# A minibinder for the CARD domain of a putative pig inhibitor of apoptosis

A helical methionine, its greasy side chain set among polar and charged neighbors, marks the site on this target: the CARD domain of a putative inhibitor of apoptosis from Sus scrofa. The structures and the effects of every sequence change below are computed, not measured.

Target sequence: EPPNDLSLIRKNRMALFQHLTCVLPILDSLLIARVISEQEHDVIKQKTQTSLQARELIDIILVKGNYAATIFKNSLQEIDPMLYKHLFVQQ

Starting binder, 69 residues: MEEFVSEEVFSEGVREIKELNKRLEKAKSKEEIRRLFREYVEKTRELYPGMSFEKTVRILGRYYMRKLR

In silico complex, binder last:
Amino acid sequence: EPPNDLSLIRKNRMALFQHLTCVLPILDSLLIARVISEQEHDVIKQKTQTSLQARELIDIILVKGNYAATIFKNSLQEIDPMLYKHLFVQQ
Amino acid sequence: MEEFVSEEVFSEGVREIKELNKRLEKAKSKEEIRRLFREYVEKTRELYPGMSFEKTVRILGRYYMRKLR
Repeated sequence: EPPNDLSLIRKNRMALFQHLTCVLPILDSLLIARVISEQEHDVIKQKTQTSLQARELIDIILVKGNYAATIFKNSLQEIDPMLYKHLFVQQ
Repeated sequence: MEEFVSEEVFSEGVREIKELNKRLEKAKSKEEIRRLFREYVEKTRELYPGMSFEKTVRILGRYYMRKLR
């Protein structure tokens, strides 16, 4: 049974917390695609640690559903292709 | 090209992007940003010879060049 993008993000939640570092460029992509609001963008950007930024972003994506997960996954493929390959292609 | 690499190679790649991001956040000139991406591409091409990083460099480069202001 093929997994949807939301389930792939959920499965990899902890790995994303651990390894995701390019949060701010991804946030810009999500804002342009209207996946997140200006308020959500600003709240995440103000966190002082990348790990906290990643946790908030991923948890927002999980709440927003499959379309948001798809846009996030596509953004990750462009911005961090090594992590994308490891989590979503090789696994 | 090989789709699969060892966990050791993936761990090194993850560390390389973390190092790149740390240095890009501190970069103060366009030349420094270009040098950092040149080094990143060289390292990742050796690790992942079949992968292209052109789109990644373009997107991150645009982001960090704009941030220099």

That methionine is the target's Met82, which initially meets binder residues Phe10, Tyr48 and Phe53. The binder's first helix passes the target's Thr21 and Cys22, while its third runs from the target's Glu78 and Ile79 to Pro25 and Asp28. All substitutions are in the binder, and each variant is made from and compared with the working design, the best so far.

## 1. p.Ser11Lys and p.Leu60Gln

Against the target, p.Ser11Lys with p.Leu60Gln makes for a better predicted binder. Position 11, in the first helix, has no consistent contact before or after. In the third helix, Gln60 keeps leucine's contacts with the target's Pro25 and Ile79 and adds a hydrogen bond to the Ile79 backbone. An amide that satisfies a backbone group plausibly helps, though neither substitution is tested alone. Binder Lys55 loses its salt bridge to the target's Glu78. Both substitutions enter the working design.

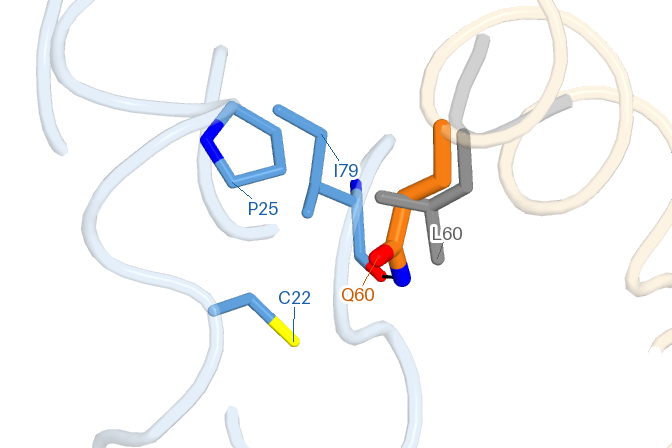
The p.Leu60Gln substitution beside target Cys22, Pro25 and Ile79, with the old side chain gray, the new one orange and target residues blue. The close-ups each come from a single predicted structure, whose polar contacts are dashed; the discussion ignores those that don't recur across predictions.

## 2. p.Met1Trp and p.Phe10Thr

The modeled complex suggests that p.Met1Trp with p.Phe10Thr greatly loosens binding. No reliable pose emerges. Binder Met1 only grazes the target's Lys85, whereas Phe10, in the first helix, rests against the target's His19, Leu83 and His86. Threonine is probably too short to replace that ring, although the terminal tryptophan may contribute. Neither is kept.

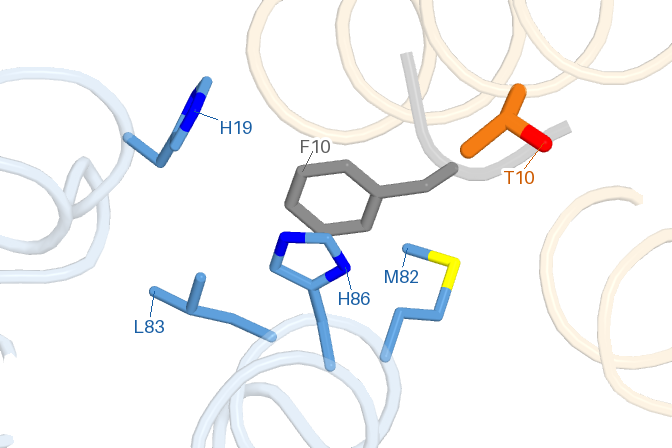
The p.Phe10Thr substitution, overlaid on the earlier pose, with target His19, Met82, Leu83 and His86.

## 3. p.Tyr48Gln and p.Ile59Val

My guess from the prediction is that p.Tyr48Gln with p.Ile59Val sharply weakens binding. The binder's loop residue Tyr48 covers the target's Met82, and its third-helix Ile59 lies against the target's Glu78 and Ile79. Both replacements offer less nonpolar surface, which may explain why the variant has no dependable placement. The pair is dropped.

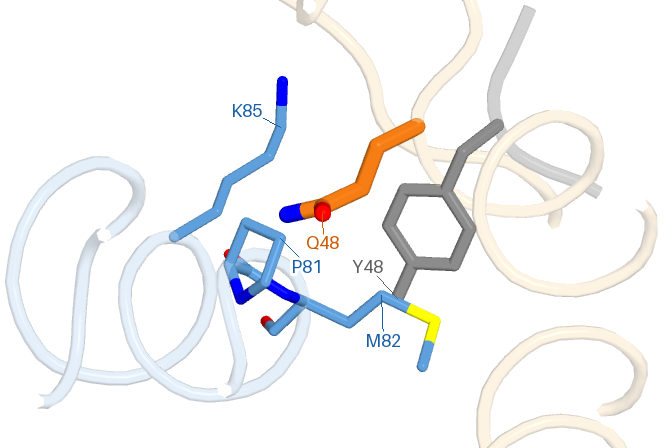
The p.Tyr48Gln substitution, overlaid on the earlier pose, with target Pro81, Met82 and Lys85.

## 4. p.Thr44Ala

Consider p.Thr44Ala: relative to the working design, predicted affinity is raised. Threonine in the second helix presses against the target's Met82, while alanine only brushes it, and binder Tyr48 gains contact with the target's Lys85. Removing a hydroxyl beside a nonpolar side chain may help the surrounding residues settle. Ala44 is carried forward.

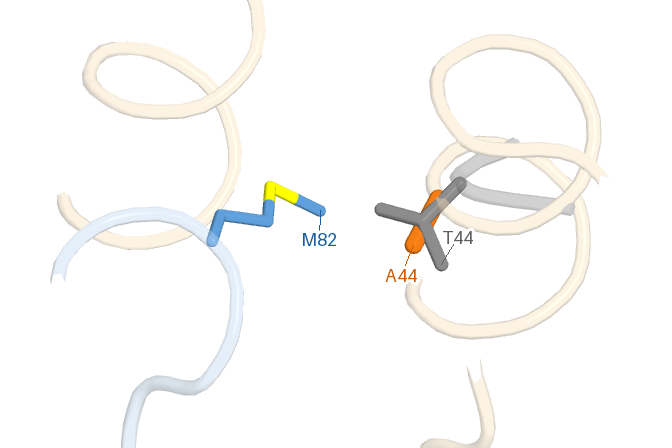
The p.Thr44Ala substitution beside target Met82.

## 5. p.Glu2Leu, p.Gly13Arg and p.Ile59Met

The model says p.Glu2Leu, p.Gly13Arg and p.Ile59Met together severely weaken the interface, leaving its geometry uncertain. Beforehand, binder Glu2 touches the target's Val89, Gly13 just reaches its Met82, and Ile59 meets its Glu78 and Ile79. A long, charged arginine could crowd Met82, and a flexible methionine may fit less well than branched isoleucine. The effects cannot be separated, and none is kept.

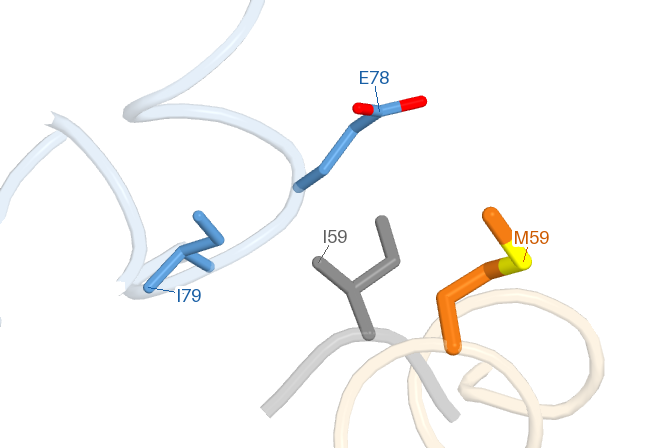
The p.Ile59Met substitution, overlaid on the earlier pose, with target Glu78 and Ile79.

## 6. p.Val5Glu, p.Val14Asn and p.Arg66Met

Combining p.Val5Glu, p.Val14Asn and p.Arg66Met makes for a better binder in the prediction. In the first helix, Asn14 keeps valine's contact with the target's His19 and adds hydrogen bonds to its side chain and backbone. Nearby, binder Lys18 gains contact with that histidine and bonds to the backbone of the target's Gln18.

The other substitutions give up contacts. Binder Val5 leans on the target's Lys85 and makes a backbone hydrogen bond to its Gln90, but Glu5 only skims that region. Met66 lacks arginine's salt bridge to the target's Asp28. The polar network around His19 plausibly outweighs these losses, though no variant isolates it. All three join the working design.

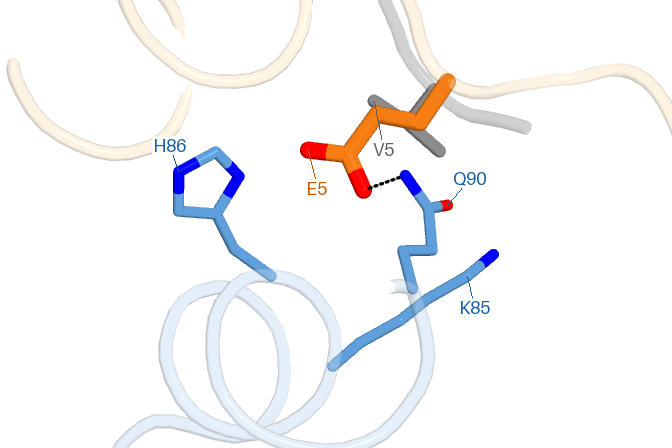
The p.Val5Glu substitution beside target Lys85, His86 and Gln90.

## 7. p.Phe53Trp

The modeled complex suggests that p.Phe53Trp loosens binding considerably. Either ring in this binder loop contacts the target's Pro81 and Met82, so the local contacts do not explain the result. Farther away, binder Ile17 loses the target's Thr21, and binder Lys18 loses the target's Gln18 and His19. The larger indole may shift the binder enough to unsettle its first helix. Phe53 stays.

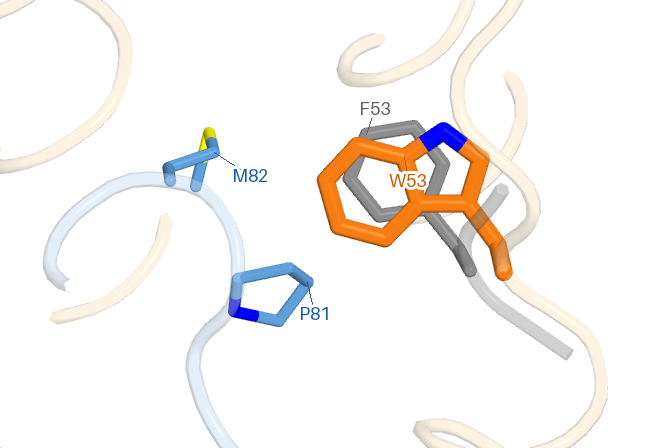
The p.Phe53Trp substitution beside target Pro81 and Met82.

## 8. p.Phe10Leu and p.Phe53Thr

I expect p.Phe10Leu with p.Phe53Thr to weaken binding greatly. The variant, which cannot be placed with confidence, lacks both the ring against the target's His19, Leu83 and His86 and the ring against its Pro81 and Met82. Leucine remains hydrophobic but offers no flat face to the histidines. Either loss could be responsible, and both substitutions are discarded.

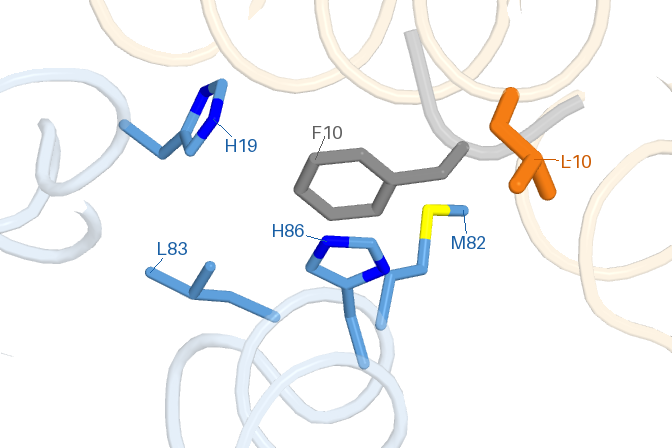
The p.Phe10Leu substitution, overlaid on the earlier pose, with target His19, Met82, Leu83 and His86.

## 9. p.Ile17Lys and p.Tyr63Ile

Consider p.Ile17Lys with p.Tyr63Ile: computed affinity is much lower. Binder Ile17 fits against the target's Thr21, Cys22 and Asp80. Lysine trades that fit for a salt bridge to Asp80 and a hydrogen bond to the target's His19 backbone, while binder Asn14 and Lys18 lose part of their network. In the third helix, Tyr63 spans the target's Leu24, Pro25 and Asp28, but isoleucine reaches only Pro25. The new polar contacts apparently cannot repay the lost packing. Neither is kept.

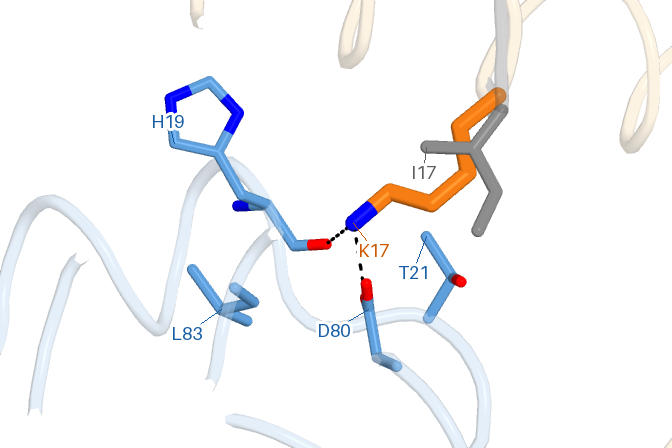
The p.Ile17Lys substitution, with the old binder overlaid on the new pose, beside target His19, Thr21, Asp80 and Leu83.

## 10. p.Ile17Leu

The model says p.Ile17Leu alone greatly weakens the interface. Leucine gives up the target's Thr21, Cys22 and Asp80 and merely grazes its Met82. Binder Asn14 and Lys18 also lose hydrogen bonds, and binder Asn21 loses contact with the target's Cys22. Since the two side chains are isomers, shape is the likely cause: isoleucine's branch near the backbone seems to suit this spot. Ile17 stays.

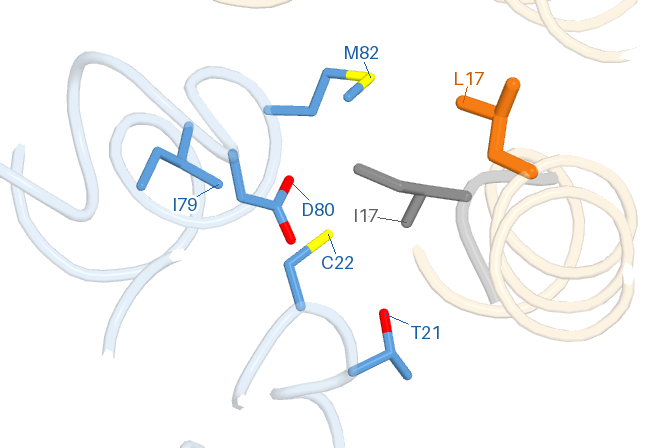
The p.Ile17Leu substitution beside target Thr21, Cys22, Ile79, Asp80 and Met82.

## 11. p.Glu5Trp, p.Phe10Ser and p.Glu25Phe

Together, p.Glu5Trp, p.Phe10Ser and p.Glu25Phe make for a far worse predicted binder. No trustworthy pose is found. The binder's glutamates are peripheral, Glu5 near the target's Lys85, His86 and Gln90, and Glu25 near its Leu24. Small, polar serine in place of the well-engaged Phe10 is the likeliest cause, though the added rings may matter. None is retained.

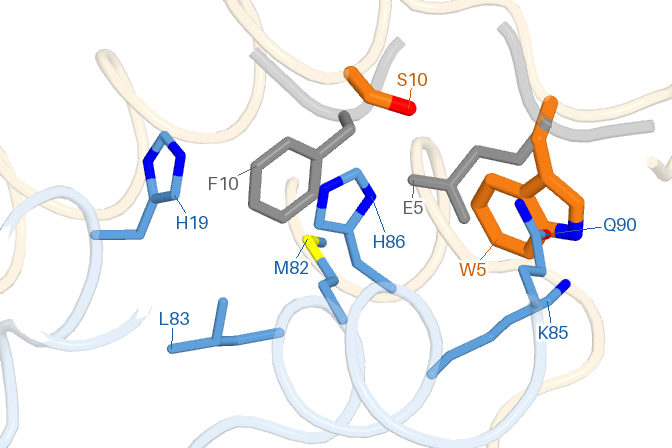
The p.Glu5Trp and p.Phe10Ser substitutions, overlaid on the earlier pose, with target His19, Met82, Leu83, Lys85, His86 and Gln90.

## 12. p.Asn21Trp and p.Met51Val

Modeling suggests that p.Asn21Trp with p.Met51Val loosens binding drastically, and the pose becomes unreliable. Binder Asn21 hydrogen-bonds to the side chain and backbone of the target's Thr21, an arrangement bulky tryptophan is unlikely to reproduce. The binder's loop residue Met51 stretches across the target's Pro81, Met82 and Lys85, probably beyond valine's reach. Both substitutions are dropped.

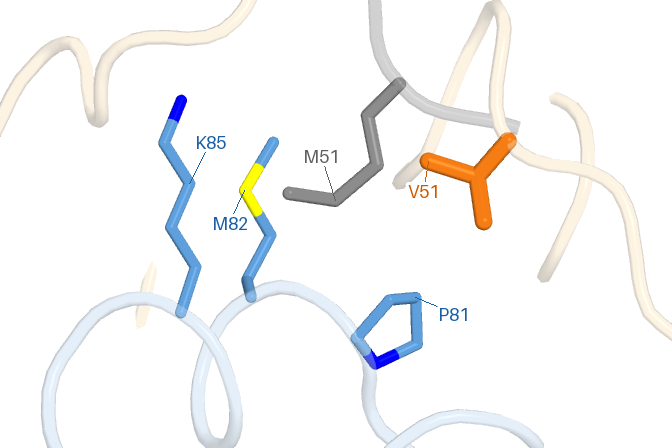
The p.Met51Val substitution beside target Pro81, Met82 and Lys85.

## 13. p.Glu2Phe and p.Tyr40Phe

My guess from the model is that p.Glu2Phe with p.Tyr40Phe weakens binding greatly. The variant has no convincing placement, and the earlier contacts do not say why: binder Glu2 has no lasting partner, and Tyr40, in the second helix, hardly meets the target's Met82. The working design is unchanged.

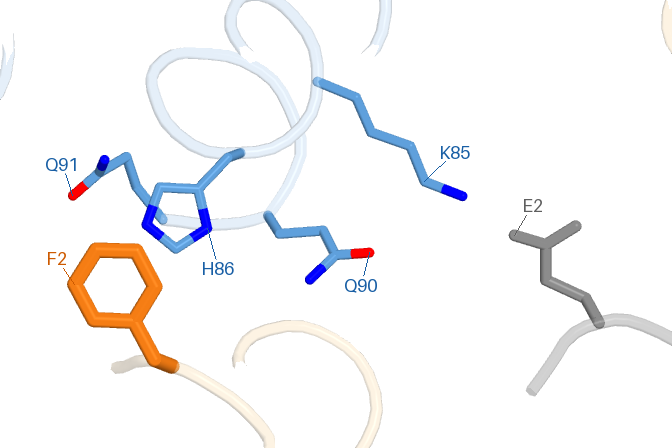
The p.Glu2Phe substitution, overlaid on the earlier pose, with target Lys85, His86, Gln90 and Gln91.

## 14. p.Glu5His, p.Phe10Thr and p.Tyr40Met

Consider p.Glu5His, p.Phe10Thr and p.Tyr40Met: predicted affinity falls steeply. Binder Glu5 and Tyr40 touch the target only lightly, while Phe10 bridges its His19, Leu83 and His86. As with the earlier Phe10 replacements, no credible pose remains. That recurrence implicates the ring, although it is never changed alone. None is kept.

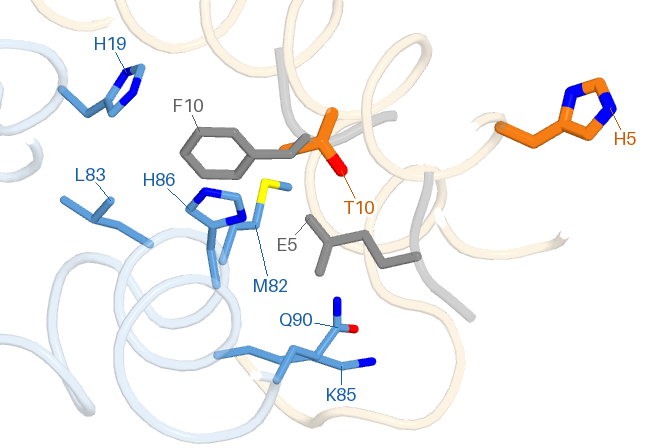
The p.Phe10Thr and p.Glu5His substitutions, overlaid on the earlier pose, with target His19, Met82, Leu83, Lys85, His86 and Gln90.

## 15. p.Lys67Tyr

The model says p.Lys67Tyr weakens the interface so much that the binder's position is unclear. Lys67, at the end of the third helix, only brushes the target's Leu24, which does not account for so large an effect. The lysine stays.

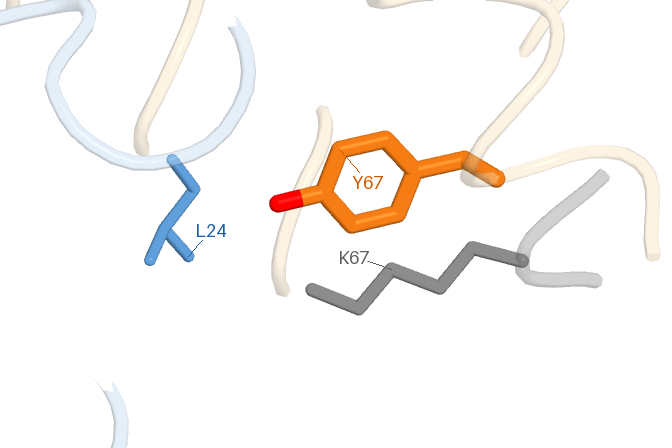
The p.Lys67Tyr substitution, overlaid on the earlier pose, with target Leu24.

## 16. p.Glu7Asp, p.Glu25Leu and p.Lys67Ala

Against the target, p.Glu7Asp, p.Glu25Leu and p.Lys67Ala make for a much poorer predicted binder, with no settled pose. Binder Glu7 skims the target's His86, and Glu25 and Lys67 skim its Leu24. These faint contacts explain little, but both Lys67 variants remove a charge, which might support the binder's own fold. All three are discarded.

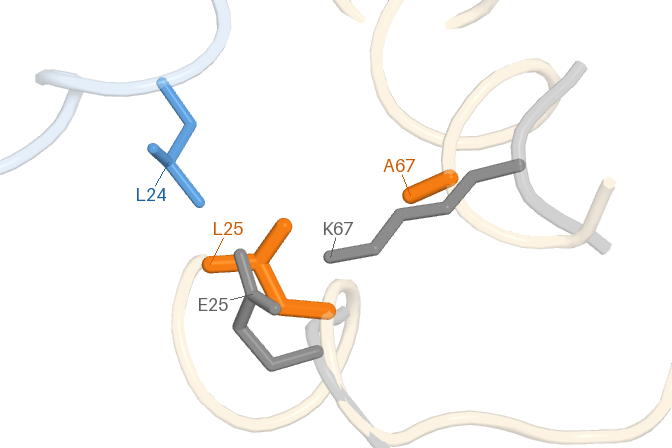
The p.Glu25Leu and p.Lys67Ala substitutions, overlaid on the earlier pose, with target Leu24.

## 17. p.Phe4Thr, p.Ala44Ile and p.Phe53Thr

The modeled complex suggests that p.Phe4Thr, p.Ala44Ile and p.Phe53Thr together leave binding about the same. Thr4 gives up a faint contact with the target's Gln90, and Thr53 leaves its Pro81 and Met82. Binder Ile44, Phe10 and Ile17 now close in on Met82, perhaps compensating. Phe53 is thus replaceable in this setting, which casts more suspicion on p.Phe10Leu in variant 8. The working design stands.

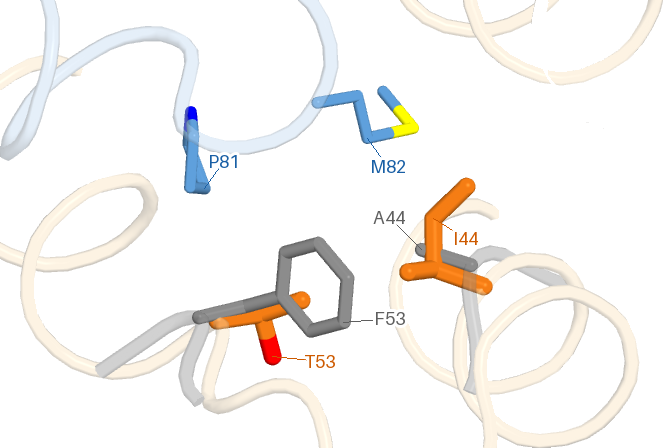
The p.Phe53Thr and p.Ala44Ile substitutions beside target Pro81 and Met82.

## The resulting design

The best design is variant 6, carrying p.Val5Glu, p.Ser11Lys, p.Val14Asn, p.Thr44Ala, p.Leu60Gln and p.Arg66Met. It is predicted to bind far better than the starting design, with a confidently modeled interface.

Final sequence: MEEFESEEVFKEGNREIKELNKRLEKAKSKEEIRRLFREYVEKARELYPGMSFEKTVRIQGRYYMMKLR

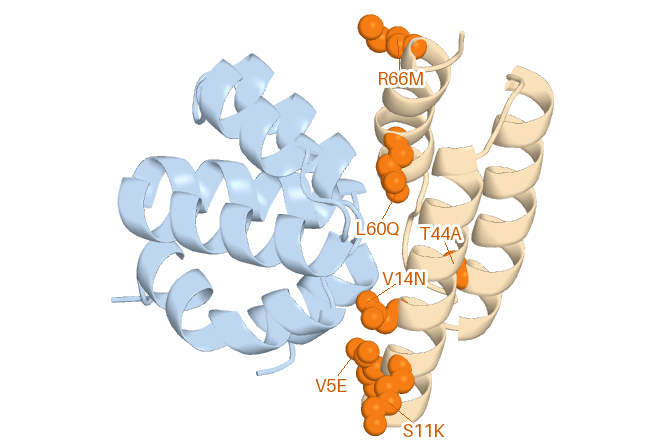
The whole final complex, with the target pale blue, the binder pale orange and side chains that differ from the start shown as orange spheres.

## What this target wants

The predictions favor a first helix that combines close packing with neutral hydrogen bonding. On the binder, that means an aromatic Phe10 against the target's His19, Leu83 and His86, a branched Ile17 against its Thr21, Cys22 and Asp80, and small amides at 14 and 21 for its His19 and Thr21, supported by binder Lys18.

Around the target's Pro81 and Met82, they favor nonpolar cover from binder Tyr48, Met51 and Phe53. Alanine is preferred to threonine at binder position 44, though isoleucine is tolerated there alongside threonines at 4 and 53. In the third helix, binder Thr56, Ile59 and Gln60 hold the target's Glu78–Ile79 stretch, and Tyr63 covers its Leu24, Pro25 and Asp28. Gln60's early hydrogen bond is absent from the final model, so its lasting role appears to be packing.

The predictions disfavor leucine at binder position 17, tryptophan at 53 and tyrosine at 67, each tested alone, and every combination that removes Phe10. Salt bridges appear less valuable than fit, since improved variants lose them and a much worse one gains them. Even lightly contacting binder residues warrant care, as changes at the rim can undo the predicted complex.